Recognition of a Myxococcota cell division inhibitor by a helical minibinder

The surface that the binder covers on this cell division inhibitor from Myxococcota is largely nonpolar. Strands joined by a glycine–proline turn present leucine and methionine side chains, nearby loops expose backbone groups for hydrogen bonding, and a helical stretch mixes hydrophobic residues with basic ones.

Target sequence: MPTFEKRTRIAATPEQVFAFHEAPDALERLTPPWEEVRIVEKSAGIGVGARVVMDTRLGPLWMRWVAEHTRYEKGRMFQDVQISGPFRRWEHTHQMDPDGEGGCWLVDHVEYALPVGALGALVAGRMVRRKLERMFDYRHELTQRICEGQR

The 73-residue binder meets this surface with two helices, and its starting sequence is: LQEIKQLTVFLLMLIQFLEEVVEKLENGGSSSNAGPIAKILKKIIKVLKPLLYKSYYKYKKMQAEEEKRKKQQ

Predicted structure:
């Protein structure tokens, strides 16, 4: 099963990094400028059961994405899964681990499955991984810049 | 509804992959085989795009009909 992970050291506490992700406008701020996203509906907060419904642009198409939060540990981690969307399966874990020096390891771990056979997975998998890399590079750079500026 | 969505996503990903291969063949320093291969891939893309849109519009229509049915319950 394909996985993606990005791990970035941030010179801010896990609590500060977590609070940045918990802010009401976090989803909008963390959406890269090259991605077209319309938030249709979202629950307050990121606690277990919170939902986000959005329409996202995939090439020339608009497709609905529904995510639900499934795990929450204030100041340390939260997790969401796709309820409906372009993947067969999507599970995204956000972790804010102490680095032992007063800072934080921000870890994004994604487990996913594409709705394609073995040959399709070979060709589409590389393309999807590159898109995830670009997105999380943006998210981690933004998070690092904002949270380190707040030290 | 899930099956037509999966077909739509598959076609989209396949088309995007083929377009990337064509771009690399045309920009990446060609061999004697790059031109003919790119032409074949472009023909395949031309056939696949109408299928993508047909699948996508069927998906959107089924999604709208399902939402209408739920409102009438």
């Amino acid at each position: 099963m394909p996985t993606f992970e990005k791990r970035t050291r941030i010179a801010a506490t896990p609590e500060q990094v977590f609070a940045f992700h918990e802010a009401p406008d976090a989803l909008e701020r963390l959406t890269p400028p090259w991605e077209e996203v319309r938030i249709v509906e979202k629950s307050a907060g990121i606690g277990v059961g919170a939902r986000v419904v959005m329409d996202t642009r995939l090439g020339p198409l608009w497709m609905r994405w529904v995510a639900e939060h499934t795990r929450y540990e204030k100041g340390r981690m939260f997790q969401d899964v796709q309820i409906s969307g372009p993947f067969r399966r999507w599970e995204h874990t956000h972790q804010m681990d102490p680095d032992g020096e007063g800072g934080c390891w921000l870890v994004d771990h994604v487990e996913y499955a594409l709705p394609v056979g073995a040959l399709g997975a070979l060709v589409a998998g590389r393309m999807v991984r590159r898109k995830l890399e670009r997105m999380f590079d943006y998210r981690h750079e933004l998070t690092q810049r904002i949270c380190e500026g707040q030290r | 509804l899930q099956e037509i969505k999966q077909l739509t996503v598959f076609l989209l990903m396949l088309i995007q992959f083929l377009e990337e291969v064509v771009e690399k063949l045309e920009n990446g320093g060609s061999s004697s085989n790059a031109g003919p291969i790119a032409k074949i891939l472009k023909k395949i893309i031309k056939v696949l795009k109408p299928l993508l849109y047909k699948s996508y519009y069927k998906y959107k229509k089924m999604q709208a009909e399902e939402e209408k049915r739920k409102k009438q319950q």

All structures are computed, and each outcome reflects a score for the predicted interface, untested by experiment. Every variant is made from the baseline, the best design so far, and compared with it. Swaps always refer to the binder.

1. L12V shortens a leucine in the first helix that rests on target Leu58 and Leu61. By the score, the variant is level with the baseline and is not kept. Val12 holds Leu58 but loses Leu61, suggesting that this second contact adds little.

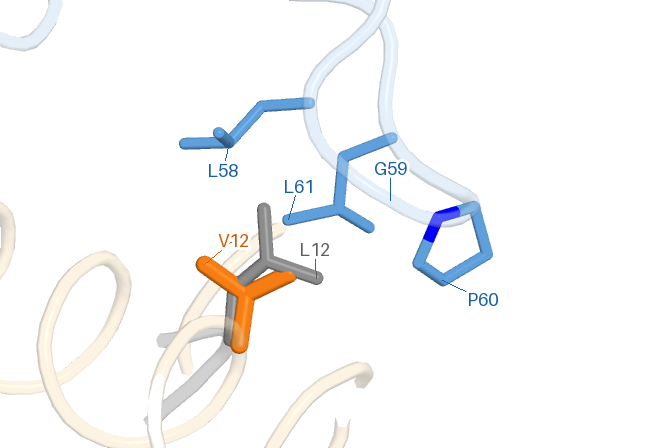
L12V beside target Leu58, Gly59, Pro60 and Leu61, with the old side chain gray, the new one orange and target residues blue. The close-ups each come from a single predicted structure, whose polar contacts are dashed; a bond that most other predictions lack is treated as absent in the text.

2. Q16E puts a negative charge on a first-helix position that lies against target Met127. The score is essentially unchanged, and the baseline stands. Glu16 only grazes target Leu58, Gly59, Met127 and Lys131, forming no salt bridge with the lysine that might reward the charge.

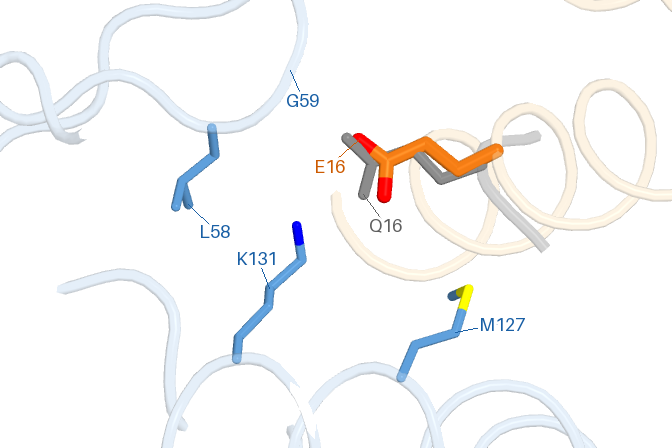
Q16E with target Leu58, Gly59, Met127 and Lys131.

3. Q6R and Y56K alter both helices. Gln6 contacts target Pro115, while Tyr56 lies on target Leu61 and Trp62 and hydrogen-bonds to the latter's backbone. The variant is far inferior by the score and cannot be placed reliably on the target. Long cationic side chains may suit these sites poorly, though either swap could be responsible.

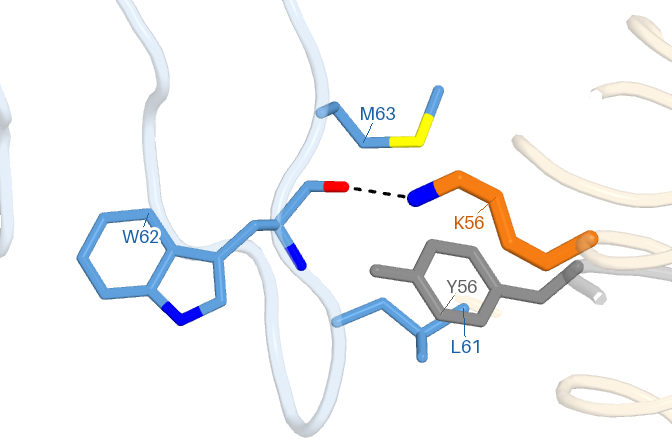
Y56K with target Leu61, Trp62 and Met63.

4. L12Y enlarges the leucine on target Leu58 and Leu61, and Q63L replaces a second-helix glutamine that scarcely reaches target Arg64. Superior by the score, this variant becomes the baseline. Tyr12 spans the target's turn from Leu58 to Leu61, and Leu63 leans on Arg64, plausibly along its aliphatic stem. Binder Gln2 gains hydrogen bonds to target Ser84 and Gly85, while Lys5 loses its bond to target Gly85, Met13 leaves target Leu114, and Glu20 loses a salt bridge to target Arg130. Broader packing may explain the gain, but neither swap can claim it alone.

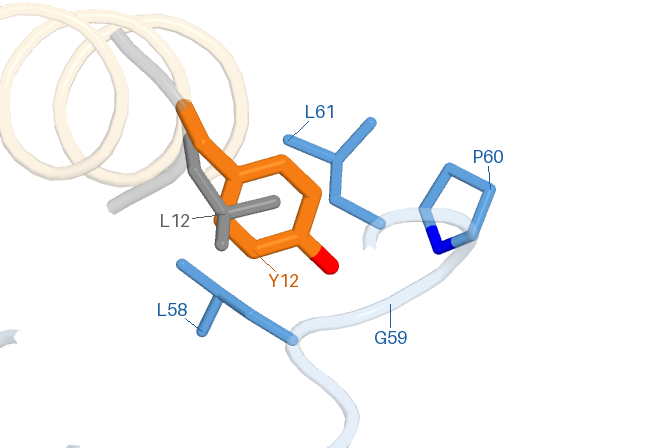
L12Y with target Leu58, Gly59, Pro60 and Leu61.

5. Q6I and Y56S replace two hydrogen-bonding residues. Gln6 now bonds to the target backbone at Phe87 and contacts Arg88 and Pro115; Tyr56 bonds to it at Trp62 and covers Leu61 and Met63. The result is far inferior by the score, with no dependable binding geometry. Isoleucine has no polar side-chain group and serine lacks tyrosine's reach, so both attachments may be lost.

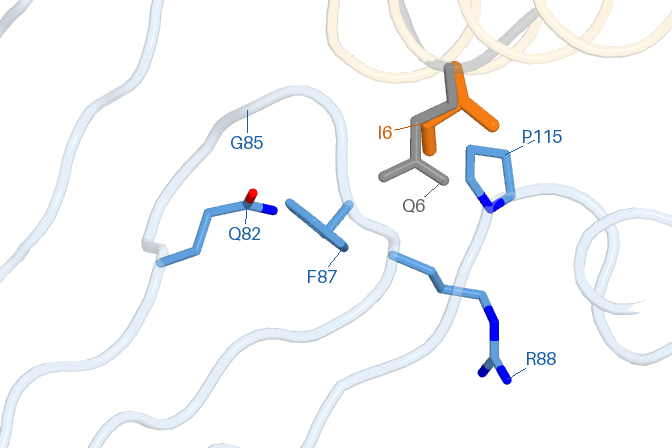
Q6I, laid onto the earlier design's pose, with target Gly85, Phe87, Arg88 and Pro115.

6. Y12F removes the hydroxyl from the ring covering target Leu58 through Leu61. The score shows no real difference, so tyrosine stays. Phe12 keeps Leu58 and Gly59, and binder Leu52 settles against target Leu61. The hydroxyl appears dispensable.

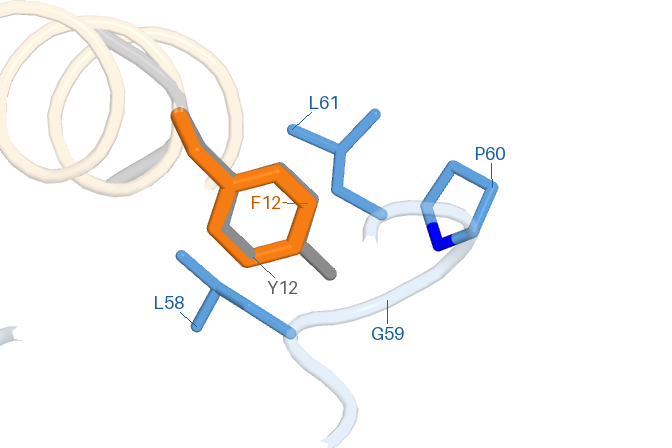
Y12F with target Leu58, Gly59, Pro60 and Leu61.

7. Y12R exchanges that same ring on the target's turn for a charged chain, and L52T changes a second-helix leucine that brushes target Leu61. The variant roughly ties with the baseline and is set aside. Arg12 lies along target Leu58, Pro60 and Leu61, while Thr52 remains marginal. Arginine's methylene groups probably supply some of the nonpolar surface that the ring provides.

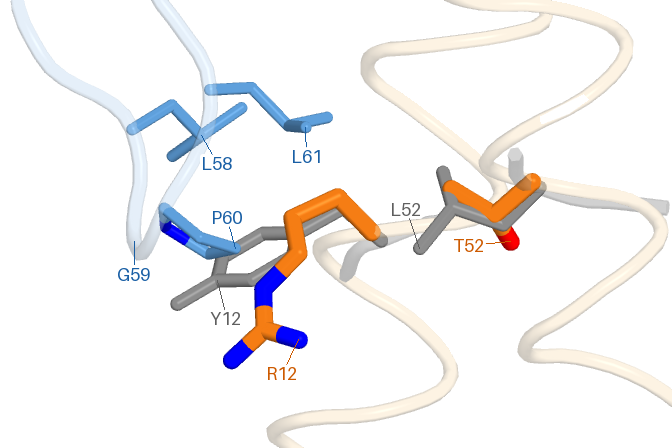
Y12R and L52T with target Leu58, Gly59, Pro60 and Leu61.

8. L14Q makes a first-helix position polar where leucine has only glancing contact with target Val123. By the score, the swap is inferior. Gln14 skims target Val116 and Gly120, and binder Phe10 loses its packing against target Leu119 and Gly120. Leu14 may therefore act indirectly, supporting the phenylalanine one helical turn away.

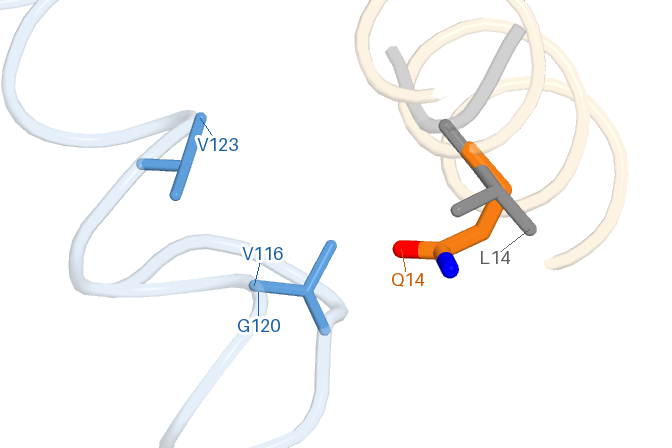
L14Q with target Val116, Gly120 and Val123.

9. Q6I removes the amide bonded to target Phe87, and T8F enlarges a threonine at the fringe of target Leu61 and Met63. This pair is inferior by a wide margin in the score, and the binder's placement becomes uncertain. Both variants containing Q6I fare badly, which casts suspicion on the lost amide, although crowding by Phe8 could contribute.

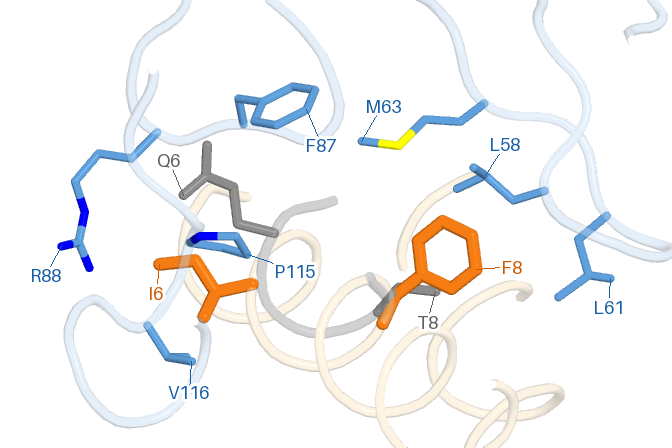
Q6I and T8F with target Leu61, Met63, Phe87, Arg88 and Pro115.

10. Q6E turns the amide bonded to target Phe87 into a carboxylate, while V9Q replaces a valine nestled among target Leu58, Pro86 and Pro115. The score marks the variant as far inferior. Glu6 trades the backbone bond for a salt bridge with target Arg88, and Gln9 bonds to the Pro86 backbone but leaves Pro115. These new interactions probably fail to repay the cost of stripping water from polar groups in a nonpolar setting.

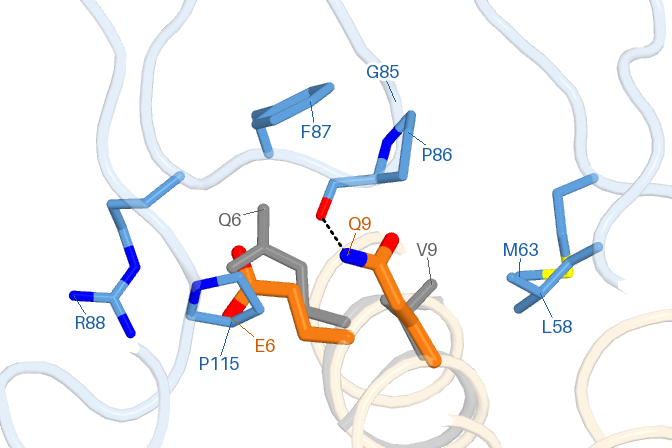
V9Q and Q6E with target Leu58, Pro86, Phe87, Arg88 and Pro115.

11. F17M and Y59L each replace an aromatic ring. Phe17 sits on target Val123, and Tyr59, in the second helix, covers target Met63 and bonds to the Arg64 backbone. The variant proves far inferior by the score, and its contacts cannot be read with confidence. Leucine cannot reproduce tyrosine's hydrogen bond, but the loss of either flat packing surface might matter as much.

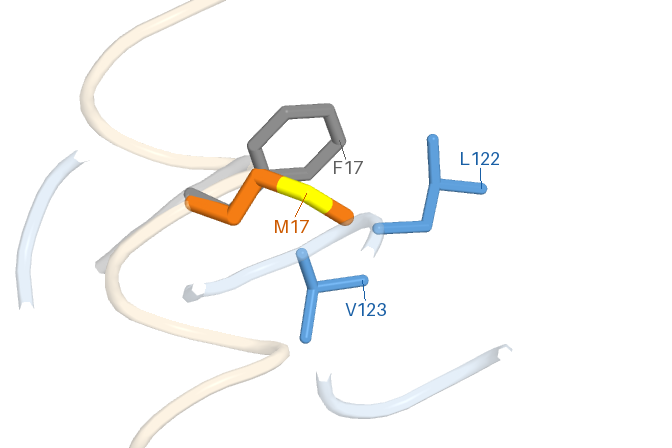
F17M, laid onto the earlier design's pose, with target Leu122 and Val123.

12. V47I adds one carbon to a second-helix residue with no lasting target contact. It is neither superior nor inferior by the score, and valine is retained. Ile47 also stays clear of the target, consistent with a conservative change outside the interface.

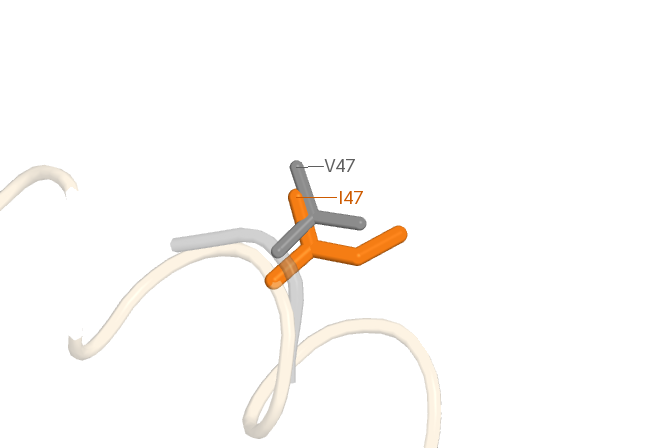
V47I, with no target residue near enough to be drawn.

13. Y56M replaces the tyrosine that covers target Leu61 and Met63 and bonds to the Trp62 backbone. Methionine is inferior by the score. It shifts toward target Pro60, keeping Leu61 but giving up Met63 and the hydrogen bond, and binder Tyr12 loses Pro60. This single swap suggests that hydrophobicity alone cannot replace a rigid ring with a polar tip.

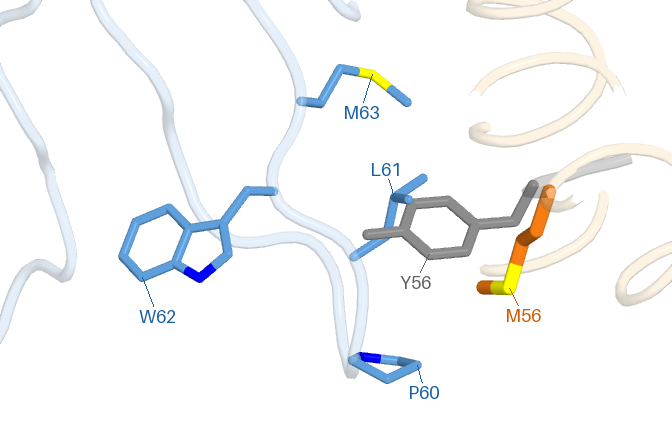
Y56M with target Pro60, Leu61, Trp62 and Met63.

14. F10M changes the ring lying on target Val116, Leu119 and Gly120, and Y59W enlarges the one engaging target Met63 and Arg64. Together they are far inferior by the score, and no trustworthy arrangement of the complex emerges. Methionine may cover its patch less fully, or tryptophan may disturb the backbone bond to Arg64.

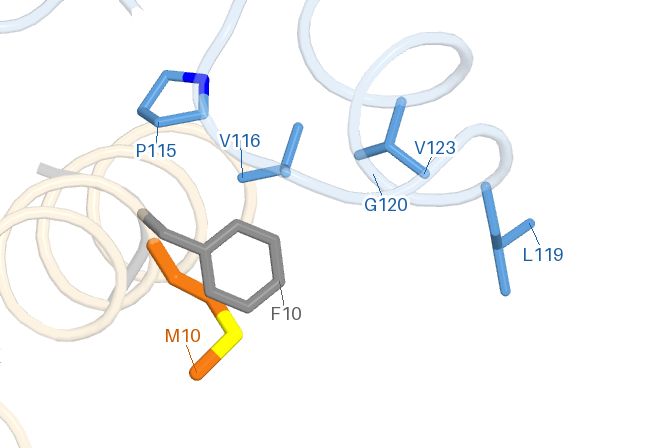
F10M with target Val116, Leu119, Gly120 and Val123.

15. L52Y enlarges the leucine just touching target Leu61, while Y56F removes the hydroxyl from the tyrosine bonded to target Trp62. By the score this variant is greatly inferior, and its docking is unresolved. The missing hydroxyl is a plausible cause, but Y56M also lacks it and costs less, so the bulk of Tyr52 may add to the harm.

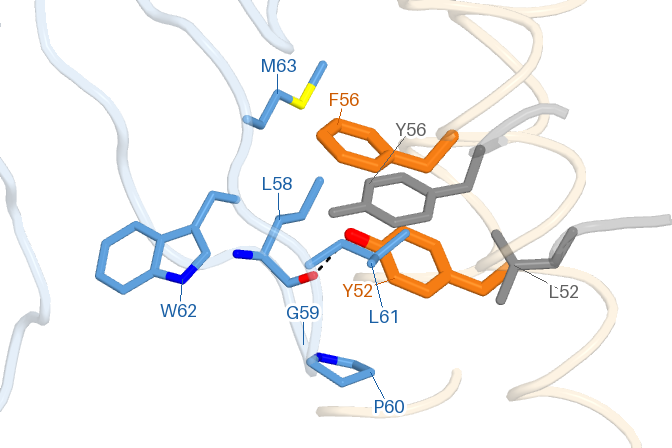
Y56F and L52Y with target Pro60, Leu61, Trp62 and Met63.

16. K5S trims a first-helix lysine that contacts target Met63 and Gly85 and hydrogen-bonds to Ser84 and the Arg64 backbone. G29S accompanies it in a binder loop with no persistent target contact. The variant is superior by the score, and both swaps carry forward. Ser5 hardly reaches Met63 and Gly85, Ser29 stays off the interface, and binder Gln2 loses its bond to target Ser84. The contacts do not explain this gain.

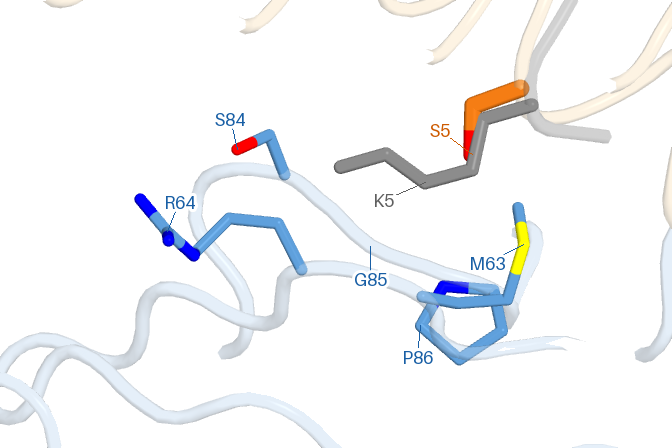
K5S with target Met63, Arg64, Ser84 and Gly85.

17. M13Y puts a ring in place of a first-helix methionine resting on target Ala124. The score rates it superior, making it the new baseline. Tyr13 keeps Ala124 and adds target Leu58, Met127 and Val128, while binder Phe10 gains target Val123 and binder Gln16 gains Met127. The ring likely fills a nonpolar space between the target's strand and helix.

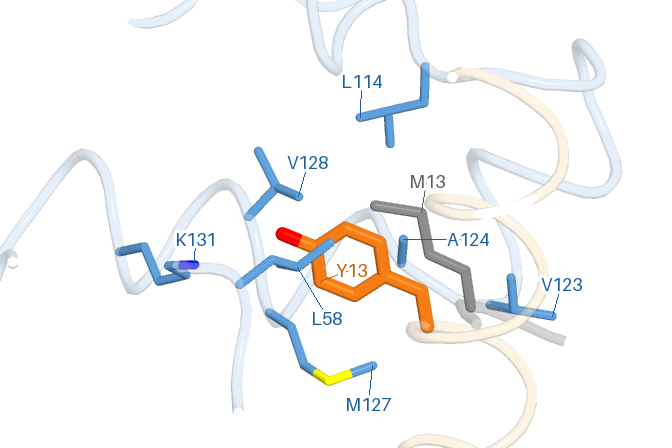
M13Y with target Leu58, Ala124, Met127 and Val128.

18. K24D reverses a positive charge near target Arg126, and Y53A removes a second-helix ring that lies on target Leu61. The combination is inferior by the score. Neither new residue keeps hold of the target, and binder Gln6, Val9 and Phe10 lose contacts with target Gly85, Pro115 and Gly120, respectively, though a few others form. Losing the ring may outweigh any relief of charge repulsion, but the two effects are not separated.

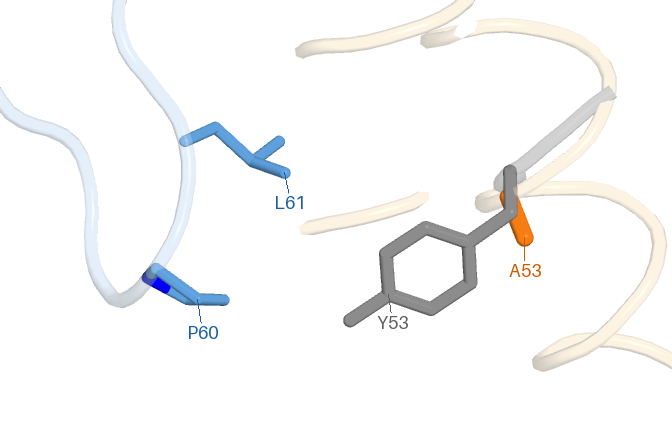
Y53A with target Pro60 and Leu61.

19. E67D shortens a second-helix glutamate that forms a salt bridge with target Arg64. The variant is on a par with the baseline, which stays in place. Asp67 preserves the bridge, although binder Tyr53 slips off target Leu61. The flexible arginine can apparently meet either acid.

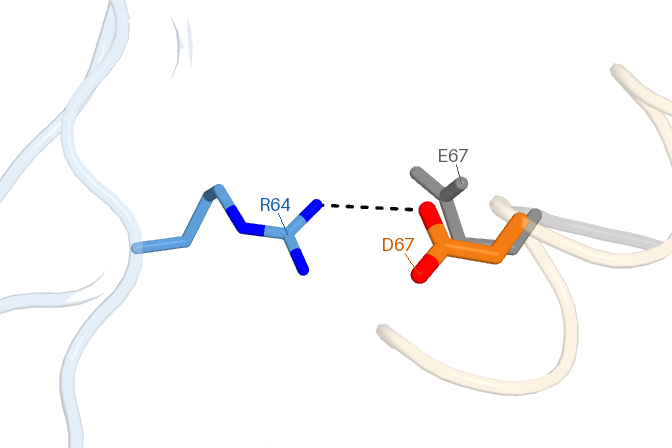
E67D with target Arg64.

The best design overall is variant 17, which carries K5S, L12Y, M13Y, G29S and Q63L. It is far superior to the starting design by the score, and its interface is predicted with confidence.

Final sequence: LQEISQLTVFLYYLIQFLEEVVEKLENGSSSSNAGPIAKILKKIIKVLKPLLYKSYYKYKKMLAEEEKRKKQQ

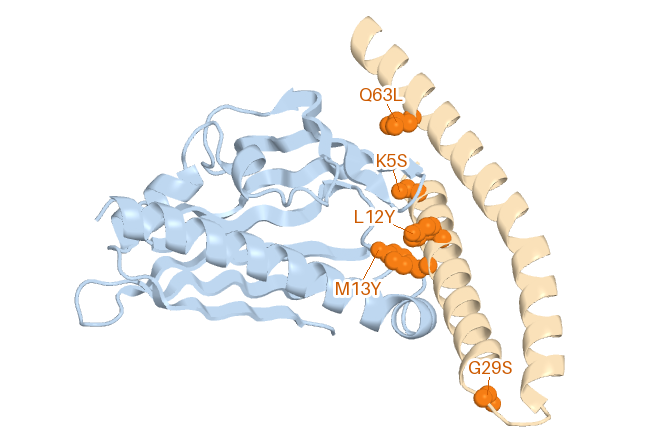
The whole final complex, with the target pale blue, the binder pale orange and side chains that differ from the start as orange spheres.

Against this target, the predictions favor a first helix with a broad nonpolar face. Binder Val9 fits among target Leu58, Pro86 and Pro115, binder Phe10 and Phe17 share target Val123, and binder Tyr13 links strand to helix, the one gain traced to a single swap. Leucine is preferred to glutamine at position 14, perhaps as a support. Binder Gln6 offers a neutral amide to the target backbone at Gly85, Phe87 and Arg88. Every variant replacing it is far inferior, though each includes a second swap.

On the second helix, the predictions favor tyrosines at 56 and 59, which combine packing on target Met63 with backbone bonds to Trp62 and Arg64; the evidence is most direct for Tyr56. Binder Tyr53 covers target Leu61, while binder Leu63 and either acid at 67 engage target Arg64. Positions 12, 16 and 47 tolerate the swaps tried, and position 5 needs no long side chain. For predicted binding, the changes to avoid are removing the aromatic rings other than that at 12, making the nonpolar face polar around positions 9 and 14, and trading backbone hydrogen bonds at 6 or 56 for charge.